# Teaching a Nanobody to Read a Charged Helical Surface

An arginine on an exposed helix dominates this site. Its long, positively charged side chain offers a partner to acidic groups and a flat surface to greasy ones. It belongs to a DUF6879 domain-containing protein from Actinomycetes, and the binder is a nanobody, a single antibody domain that grips with three loops: CDR1, CDR2 and CDR3. Every structure and outcome below was computed from models and their interface scores; none was measured at the bench.

Target sequence: MRDLLNHAHGTQLTSAEYRADFGDRFWNAGPDGFWKIERRQTFQEPRDESWRAFNTGDWPTALRLIEEQRPDLEAEGRRLAEENIDAFRVRVVELPLTPYLAWELHLLRLVAETADQVRVIGPETAQPFEPLPELVLLGADVTYEVLYDDEGIAAGAARYIDRELTAACRQSLRQMFATGEDIQTFFEREVAPLPPPVG

Starting nanobody sequence: EVQLVESGGGLVQAGGSLRLFCAASGFTSSNPWLAWLRQAPGKRREWVALIENGGEADYADSVKDRFTISRDNAKNTVSLQMNSLKPEDTAIYFCARGQRFAFRLWGQGTQVTVSS

Structure prediction before any mutation:
């Protein structure tokens, strides 16, 4: 999928600019909806209280803080339904799980219960599309490549306003999503039996 | 329900100051960031200022050094101190909350009018 980006003229956004631009555009996504793929097996989330609790070894607090997000996520799910916006997520997961993924999949399961449709794929399903950028698609014509620094901390995005690029990316994400496993099923098999992760 | 209520708008002369407030309710303890956006008549909504959960702030170039965002996490409030106001700052100002997945919640907004 990297080849689809062609590198010709993304607009570079800082992290604050990306979050504001995304938020301003999201509720106008229309029938093409929202699509996200995450390929990396770990990130750093210093702004997330649940991640910080996980990262310092306080697993009960990390889980409680995830569950406390449920009312917000339910409100977002209701608005998605009212606005007729579908939201899809593909998570590439390698086994054995990294500590980060063991934490993140608890949150993604909650997201799937409340707002987004979430499926898990293995590296074998991802292989025909490699190298995979970290992508967010909004509506008919907006593609973001989410950028990360060397520590794995979110560091802005490259924004492409390009209908043909966005459609091509969405088609690839649809193909991966179609073969993906429902996150609740994956979670019960691969995550729920695990001891608390060591951060 | 999550709710955002903006206040503190009004009419002010150019060069004046105004302080906006946003009260938020129903938030979880995992809120990553809070922001102010604005929309002038006939223009797209634009971001103005953002503050992280830990207090680090960022500003649009057009307001840098004139506006200051601050937050009170205990009360789930954010404020925007606006100094050296210009007629081009005239807009409806909206409080926003980011979520982990970058969705935004918008209030009704508060009108700021800066006269020449």
């Amino acid at each position: 999928m990297r080849d689809l980006l062609n590198h010709a003229h993304g607009t570079q956004l800082t992290s604050a600019e990306y979050r504001a631009d995304f938020g301003d555009r999201f509720w106008n996504a229309g029938p093409d909806g929202f699509w996200k793929i995450e390929r990396r097996q770990t990130f750093q989330e210093p702004r997330d209280e649940s991640w910080r609790a996980f990262n310092t070894g306080d697993w009960p607090t990390a889980l409680r803080l995830i569950e406390e997000q449920r009312p917000d996520l339910e409100a977002e799910g209701r608005r998605l339904a009212e606005e007729n916006i579908d939201a899809f997520r593909v998570r590439v997961v390698e086994l054995p799980l990294t500590p980060y993924l063991a934490w993140e999949l608890h949150l993604l399961r909650l997201v799937a219960e409340t707002a987004d449709q979430v499926r898990v794929i293995g590296p074998e399903t991802a292989q025909p599309f490699e190298p995979l950028p970290e992508l967010v698609l909004l509506g008919a014509d907006v593609t973001y490549e989410v950028l990360y620094d060397d520590e794995g901390i979110a560091a802005g995005a490259a924004r492409y306003i390009d209908r043909e690029l966005t459609a091509a990316c969405r088609q690839s994400l649809r193909q991966m999503f179609a073969t993906g496993e429902d996150i609740q099923t994956f979670f019960e098999r691969e995550v729920a039996p695990l001891p608390p992760p060591v951060g | 329900e999550v709710q955002l209520v903006e206040s503190g708008g009004g009419l002010v002369q150019a060069g004046g100051s105004l302080r906006l407030f946003c009260a938020a309710s129903g938030f979880t303890s995992s809120n990553p960031w809070l922001a102010w956006l604005r929309q002038a008549p006939g223009k797209r909504r634009e971001w103005v200022a953002l503050i992280e959960n830990g207090g680090e702030a960022d500003y649009a170039d057009s307001v840098k050094d004139r506006f200051t965002i601050s937050r009170d996490n205990a009360k789930n409030t954010v404020s925007l101190q606006m100094n050296s106001l210009k007629p081009e700052d005239t807009a409806i100002y909206f409080c926003a909350r980011g979520q982990r997945f970058a969705f935004r919640l918008w209030g009704q907004g508060t009108q700021v009018t800066v006269s020449s």

Numbers run sequentially along each chain. The arginine is the target's Arg19. In the starting model, the binder's Trp33 and Leu50 lay against it while the binder's Glu52 paired with it and with the target's Arg47. Nearby, the target presents acidic residues, notably Glu68, Asp72 and Glu76, which face CDR1 and CDR3. Each round below started from the best design so far.

## Where CDR1 meets its neighbours

The first round combined serine 29 to valine in CDR1 with leucine 50 to phenylalanine in CDR2. Ser29 had hydrogen-bonded to the target's Glu68, and Leu50 had rested on Ala16 and Arg19. Bearing both replacements, the binder was predicted to bind less strongly, so the starting design stayed in place. The model settled on no reliable placement, so new contacts cannot be read. Valine's inability to hydrogen-bond through its side chain may have mattered, though the pair was not separated.

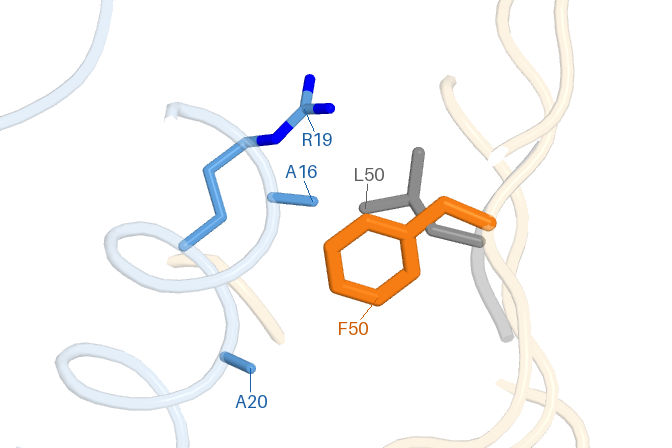
Leucine 50 to phenylalanine beside the target's Ala16, Arg19 and Ala20, with the old side chain in gray, the new one in orange and the target's residues in blue. The close-ups each come from a single predicted structure, whose polar contacts are dashed; a bond that most other predictions lack is treated as absent in the text.

The next round joined serine 30 to threonine with phenylalanine 103 to glycine. Ser30 had sat against the target's Gln69, and Phe103, in CDR3, against Phe26 and Glu76. Under this pair, predicted affinity for the target went down, and the replacements were dropped. Again the pose was too uncertain to interpret. Glycine has no side chain with which to replace phenylalanine's contacts, a possible but unproven cause.

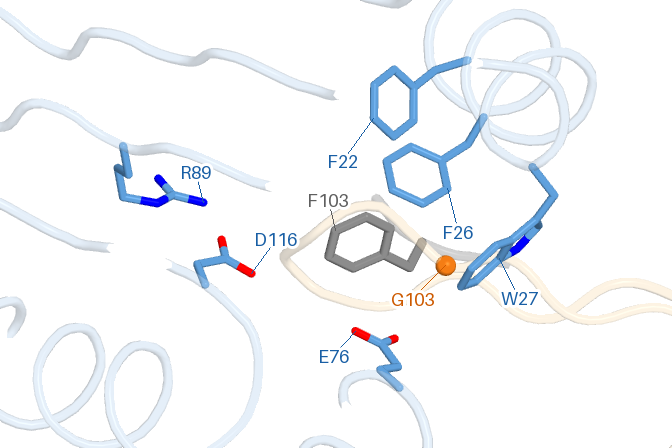
Phenylalanine 103 to glycine, with the target's Phe22, Phe26, Trp27, Glu76, Arg89 and Asp116.

## CDR3 and the acidic helix

Three CDR3 replacements came next: glutamine 99 to glycine, arginine 100 to glycine and arginine 104 to lysine. Gln99 had hydrogen-bonded to the target's Glu76; Arg100 had bridged to Glu45 and Asp48; Arg104 had packed on Gly23 and bonded to Trp27 through its backbone. The variant looked, by prediction, neither better nor worse than the best design so far, which was kept. Gly99 and Lys104 made only slight contacts, and Gly100 none that lasted. New contacts from the binder's Ser29 to Asp72 and from its Arg45 to Asp24 may have compensated.

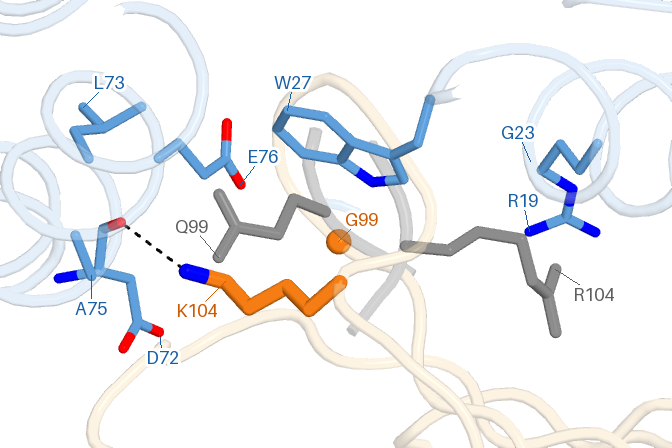
Arginine 104 to lysine and glutamine 99 to glycine, near the target's Gly23, Trp27, Asp72 and Glu76.

Arginine 97 to asparagine was then paired with phenylalanine 103 to tyrosine. Arg97 had formed a salt bridge with the target's Asp72, while Phe103 again started on Phe26 and Glu76. Engineered into the best design so far, the two preserved predicted binding, and neither was carried forward. Asn97 found no steady partner, and Tyr103 moved to Ala20 and Gly23. A new salt bridge between the binder's Arg104 and Glu76 may have made up for the lost charge pair.

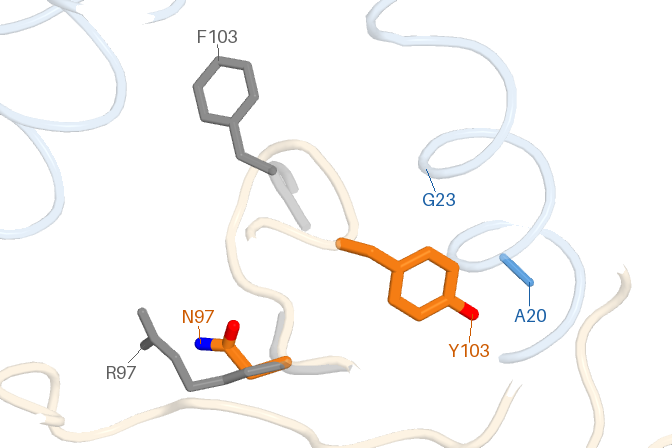
Phenylalanine 103 to tyrosine and arginine 97 to asparagine, with the old binder laid onto the new pose beside the target's Ala20 and Gly23.

The following round took serine 29 to threonine and glutamine 99 to leucine, disturbing hydrogen bonds to the target's Glu68 and Glu76 respectively. Bearing both, the binder was predicted to bind with unchanged strength, and the earlier design remained the reference. Thr29 only grazed Gln69 and Asp72, while Leu99 settled against Asp72. The contacts do not show clearly why losing both bonds cost so little.

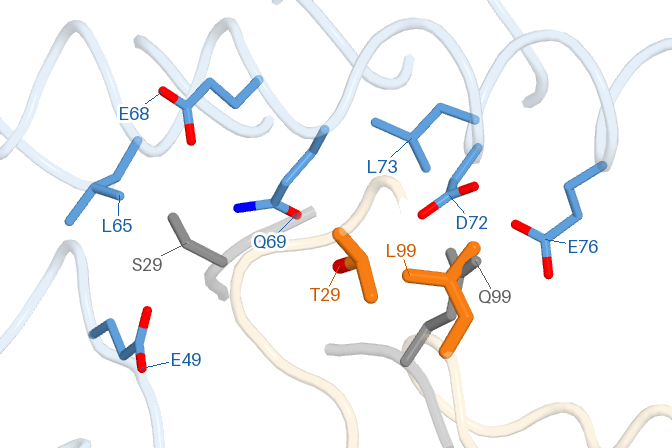
Glutamine 99 to leucine and serine 29 to threonine, near the target's Glu68, Gln69, Asp72 and Glu76.

## CDR2 and the two ends of CDR3

Glutamate 52 to glutamine, phenylalanine 101 to glutamine and phenylalanine 103 to valine formed the next set. Glu52 had bridged to the target's Arg19 and Arg47, Phe101 had packed among Arg89, Leu107, Leu108 and Val111, and Phe103 had touched Phe26 and Glu76. Under these three replacements, predicted affinity fell by a large margin, and none was kept. No trustworthy pose emerged. Glutamine is neutral, so losing the charge opposite two arginines is one plausible cause among three changes.

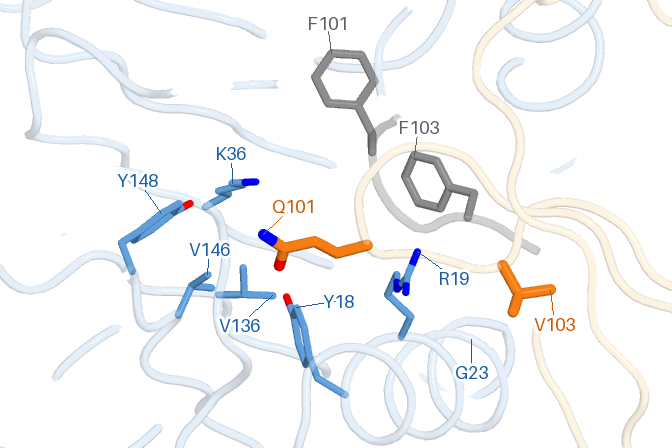
Phenylalanine 101 to glutamine and phenylalanine 103 to valine, with the variant laid onto the earlier pose near the target's Tyr18, Arg19, Gly23 and Lys36.

Aspartate 58 to alanine, at the edge of CDR2, came with phenylalanine 103 to methionine. Asp58 had rested on the target's Ala16; Phe103 had its familiar contacts with Phe26 and Glu76. The variant looked like neither a better nor a worse binder in the predictions, so the best design so far did not change. Ala58 still met Ala16, while Met103 held no steady contact. The retained touch on Ala16 may explain why position 58 was forgiving.

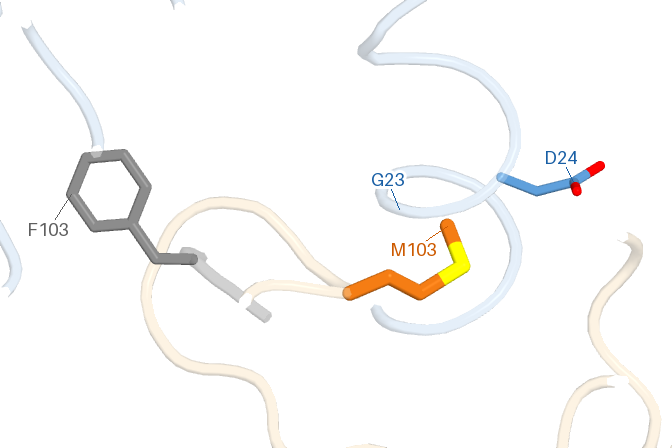
Phenylalanine 103 to methionine, with the old binder laid onto the new pose near the target's Gly23 and Asp24.

Next came glutamate 52 to valine, arginine 97 to lysine and arginine 104 to glutamine. Glu52 had paired with the target's Arg19 and Arg47, Arg97 with Asp72, and Arg104 had used its backbone to bond to Trp27. Engineered in together, they loosened predicted binding and were set aside. The placement was unreliable. Valine removed the negative charge facing two arginines, as glutamine had, which is a likely contributor but not an isolated one.

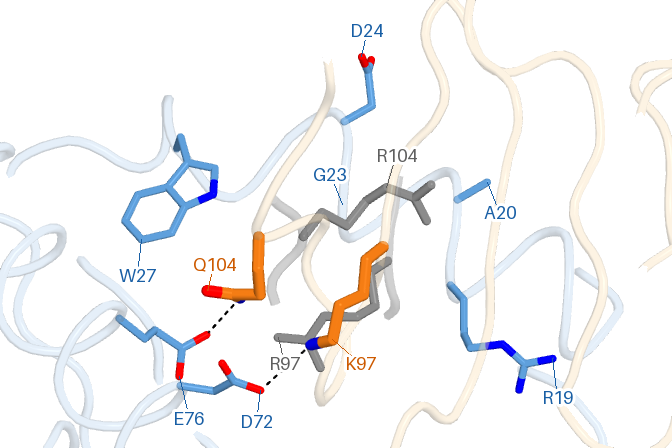
Arginine 104 to glutamine and arginine 97 to lysine, near the target's Gly23, Trp27, Asp72 and Glu76.

## The middle of CDR3

Serine 29 to histidine was tried with phenylalanine 103 to arginine, giving up the former's hydrogen bond to the target's Glu68 and the latter's packing on Phe26 and Glu76. Bearing this pair, the binder was predicted to bind about as strongly as before, and the pair was not adopted. His29 packed on Glu68. Arg103 bridged to Glu76 and Asp116 but also came close to Arg89, whose like charge may have offset the gain.

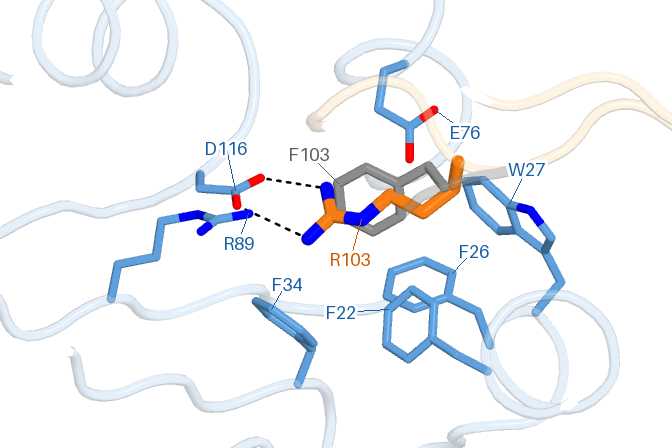
Phenylalanine 103 to arginine, among the target's Phe26, Trp27, Glu76, Arg89 and Asp116.

Leucine 50 to phenylalanine then returned, this time with phenylalanine 101 to methionine. Leu50 had lain on the target's Ala16 and Arg19, and Phe101 on Arg89, Leu107, Leu108 and Val111. Under this pair, predicted affinity held steady, leaving the best design so far in place. Phe50 kept both of its predecessor's contacts, while Met101 shifted to Tyr18. Both newcomers are hydrophobic, which may be why the swap was tolerated.

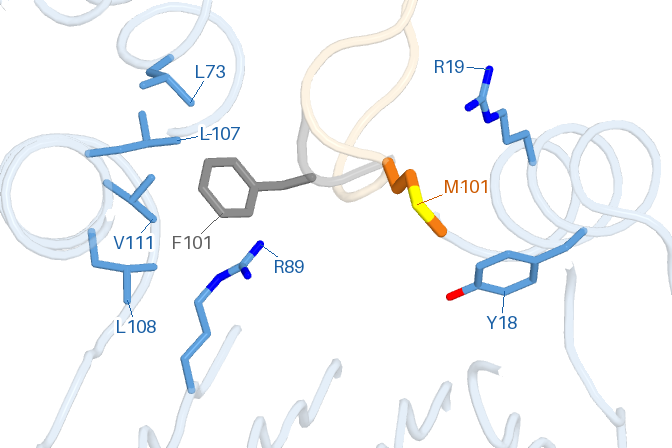
Phenylalanine 101 to methionine, near the target's Tyr18, Arg89, Leu107, Leu108 and Val111.

Arginine 100 to valine, alanine 102 to glutamate and phenylalanine 103 to leucine were introduced together. Arg100 had bridged to the target's Glu45 and Asp48, Ala102 had touched Phe22, and Phe103 had packed on Phe26 and Glu76. The variant looked like a plainly better binder in the predictions, and all three replacements were carried forward. The pose shifted: Val100 met Leu73, Leu103 met Gly23, and Glu102 bridged to Lys36 and Arg89. That new pairing of opposite charges may have helped, though no replacement was tested alone.

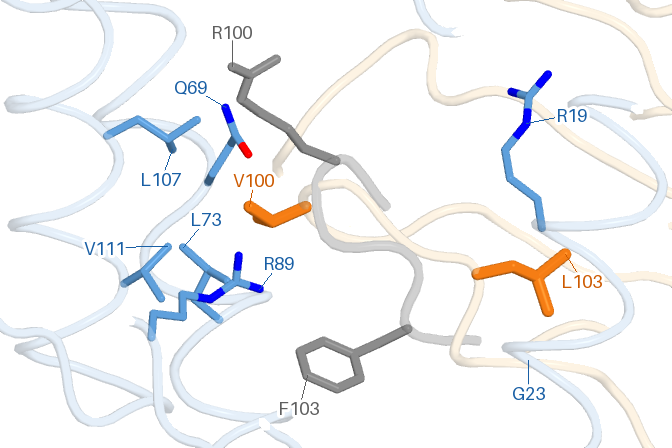
Arginine 100 to valine and phenylalanine 103 to leucine, near the target's Gly23, Leu73, Arg89 and Leu107.

## CDR1, CDR2 and the CDR3 tip

On this new background, tryptophan 33 to aspartate was combined with asparagine 53 to proline. Trp33 had packed on the target's Arg19, and Asn53 had lightly brushed Glu49 and Arg52. Engineered into the best design so far, the pair loosened predicted binding and was rejected. Asp33 did bridge to Arg19, but Pro53 merely grazed Arg47, and contacts from the binder's Phe27 and Thr28 disappeared. Those losses may have outweighed the new charge pair.

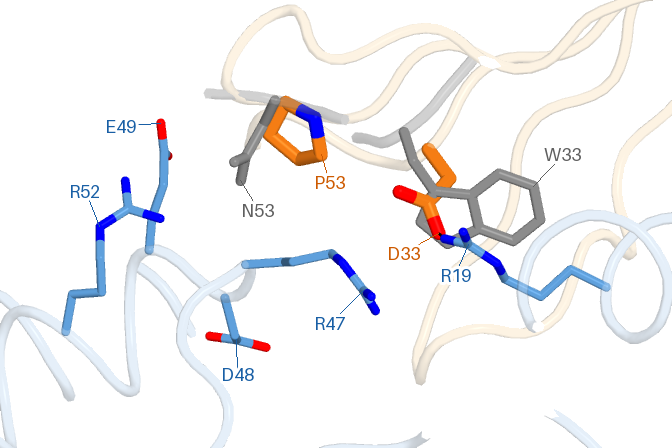
Tryptophan 33 to aspartate and asparagine 53 to proline, near the target's Arg19, Arg47, Glu49 and Arg52.

Valine 100 to arginine, restoring the starting residue, came with phenylalanine 101 to glycine. Val100 had packed on the target's Leu73, and Phe101 on Leu107. Bearing both, the binder was predicted to bind far more strongly, and both were kept. Arg100 now bridged to Glu76 and packed on Leu107, despite lying near the like-charged Arg89; Gly101 barely met Tyr18 and Arg19. The new salt bridge is a reasonable explanation, but glycine's share is unknown.

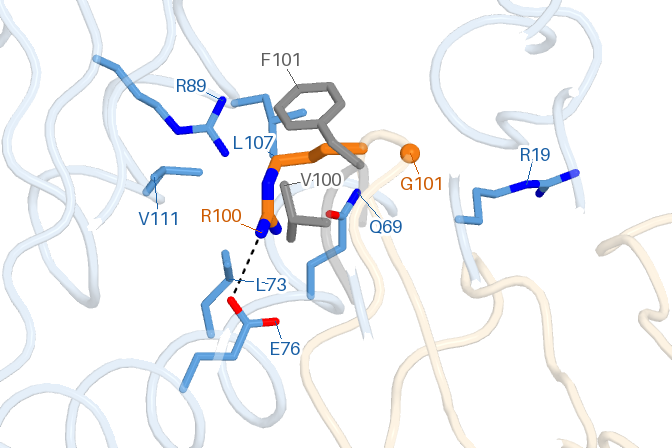
Valine 100 to arginine and phenylalanine 101 to glycine, near the target's Leu73, Glu76, Arg89 and Leu107.

Next, phenylalanine 27 to glutamate joined a second trial of tryptophan 33 to aspartate. Phe27 had packed on the target's Asp72, and Trp33 on Arg19. Under this pair, predicted affinity went up plainly, and both replacements were carried forward. Yet Glu27 scarcely met Pro71, and Asp33 had no steady contact. The binder's Ser29 gained side-chain hydrogen bonds to the backbone of Glu68 and Gln69, while Arg100 lost its bridge to Glu76. The gain may lie in Ser29's polar contacts; the replaced residues' own contacts do not explain it.

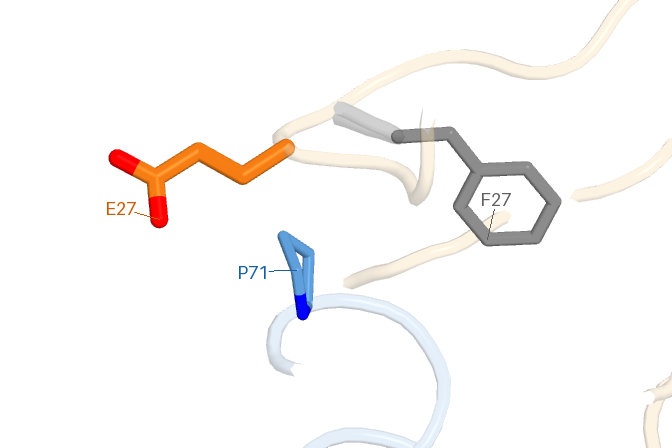
Phenylalanine 27 to glutamate, with the old binder laid onto the new pose beside the target's Pro71.

## Serine 30, position 58 and CDR3

Serine 30 to glutamate was paired with leucine 103 to methionine. Ser30 had hydrogen-bonded to the target's Glu68, and Leu103 had lightly touched Arg19, Phe22 and Gly23. The variant looked like a worse binder than the best design so far, by prediction, and was discarded. Glu30 still packed on Glu68, and Met103 kept the same faint contacts. Placing one negative charge against another probably hurt, although methionine's effect was not isolated.

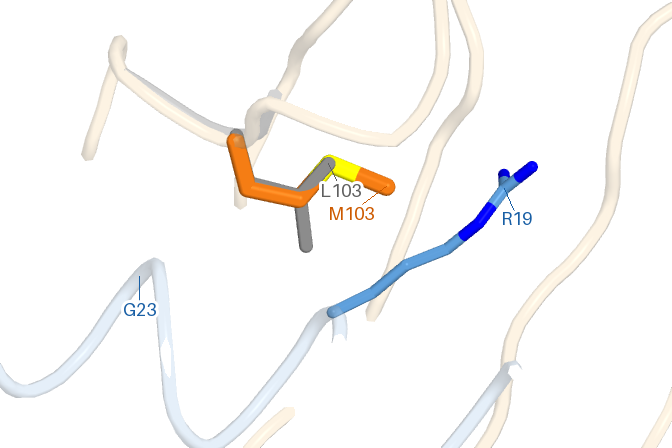
Leucine 103 to methionine, beside the target's Arg19 and Gly23.

Aspartate 58 to glutamate then accompanied glutamine 99 to asparagine. Asp58 had no steady contact in this background, and Gln99 packed on the target's Gln69. Engineered in together, they preserved predicted binding without improving it, so neither was carried forward. Glu58 reached Ala16, whereas the shorter Asn99 only skimmed Gln69. Small gains and losses may have cancelled.

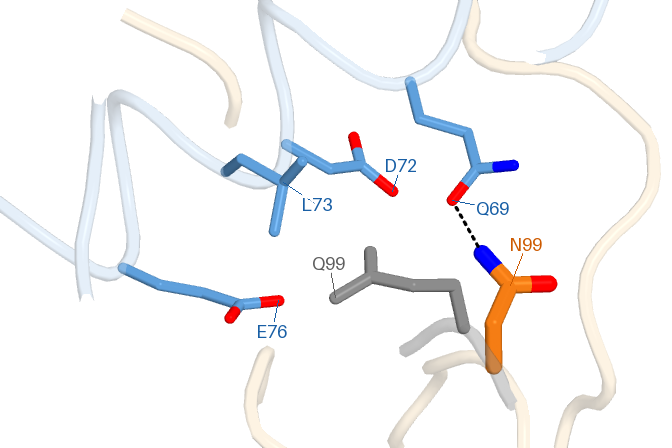
Glutamine 99 to asparagine, near the target's Gln69, Asp72, Leu73 and Glu76.

The overall best was therefore the design that adopted glutamate 27 and aspartate 33. It also carries glycine 101, glutamate 102 and leucine 103, with arginine 100 as at the start. It is predicted to bind far more strongly than the starting nanobody.

Best nanobody sequence: EVQLVESGGGLVQAGGSLRLFCAASGETSSNPDLAWLRQAPGKRREWVALIENGGEADYADSVKDRFTISRDNAKNTVSLQMNSLKPEDTAIYFCARGQRGELRLWGQGTQVTVSS

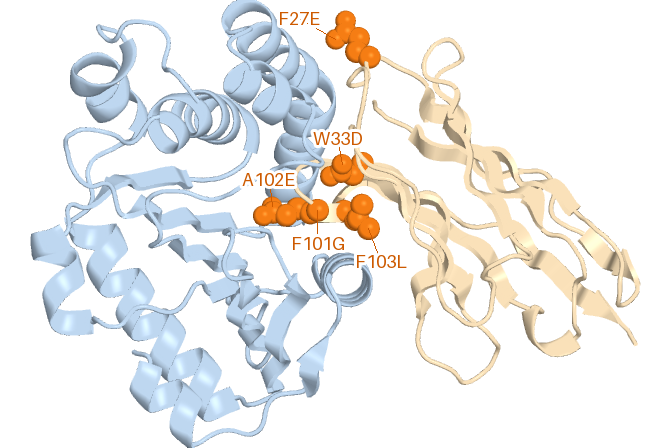
The whole complex, with the target in pale blue, the binder in pale orange and the side chains that differ from the start as orange spheres.

## What this target wants from a binder

The predictions favor matching charge to charge. Facing the target's Arg19 and Arg47, position 52 appears to need an acidic side chain: both neutral replacements came in weakened sets. Glutamate 102 suits Lys36 and Arg89, though its benefit was never isolated. Arginine 100 does well beside the new CDR3 neighbours, where it finally bridges to Glu38 and Glu104, but glycine there was tolerated in the original setting. Position 104 is best kept positive: lysine was tolerated, while glutamine appeared in a weakened set. Arginine 97 pairs with Asp72, yet asparagine was also tolerated.

CDR1 calls for small, polar side chains near Glu68, Gln69 and Asp72. Serine 29 can give way to threonine or histidine, but valine is suspect. Serine 30 is worth keeping, and glutamate there invites repulsion. Leucine or phenylalanine at position 50 can cover Ala16 and Arg19.

Bulk is not always an asset. Glycine 101 and leucine 103 belong to the best design, and positions 27 and 33 accept acidic residues, though aspartate 33 fared poorly alongside proline 53, a replacement best avoided. Positions 58 and 99 look permissive. Because most replacements travelled together, these preferences are starting points for single-residue tests, not settled rules.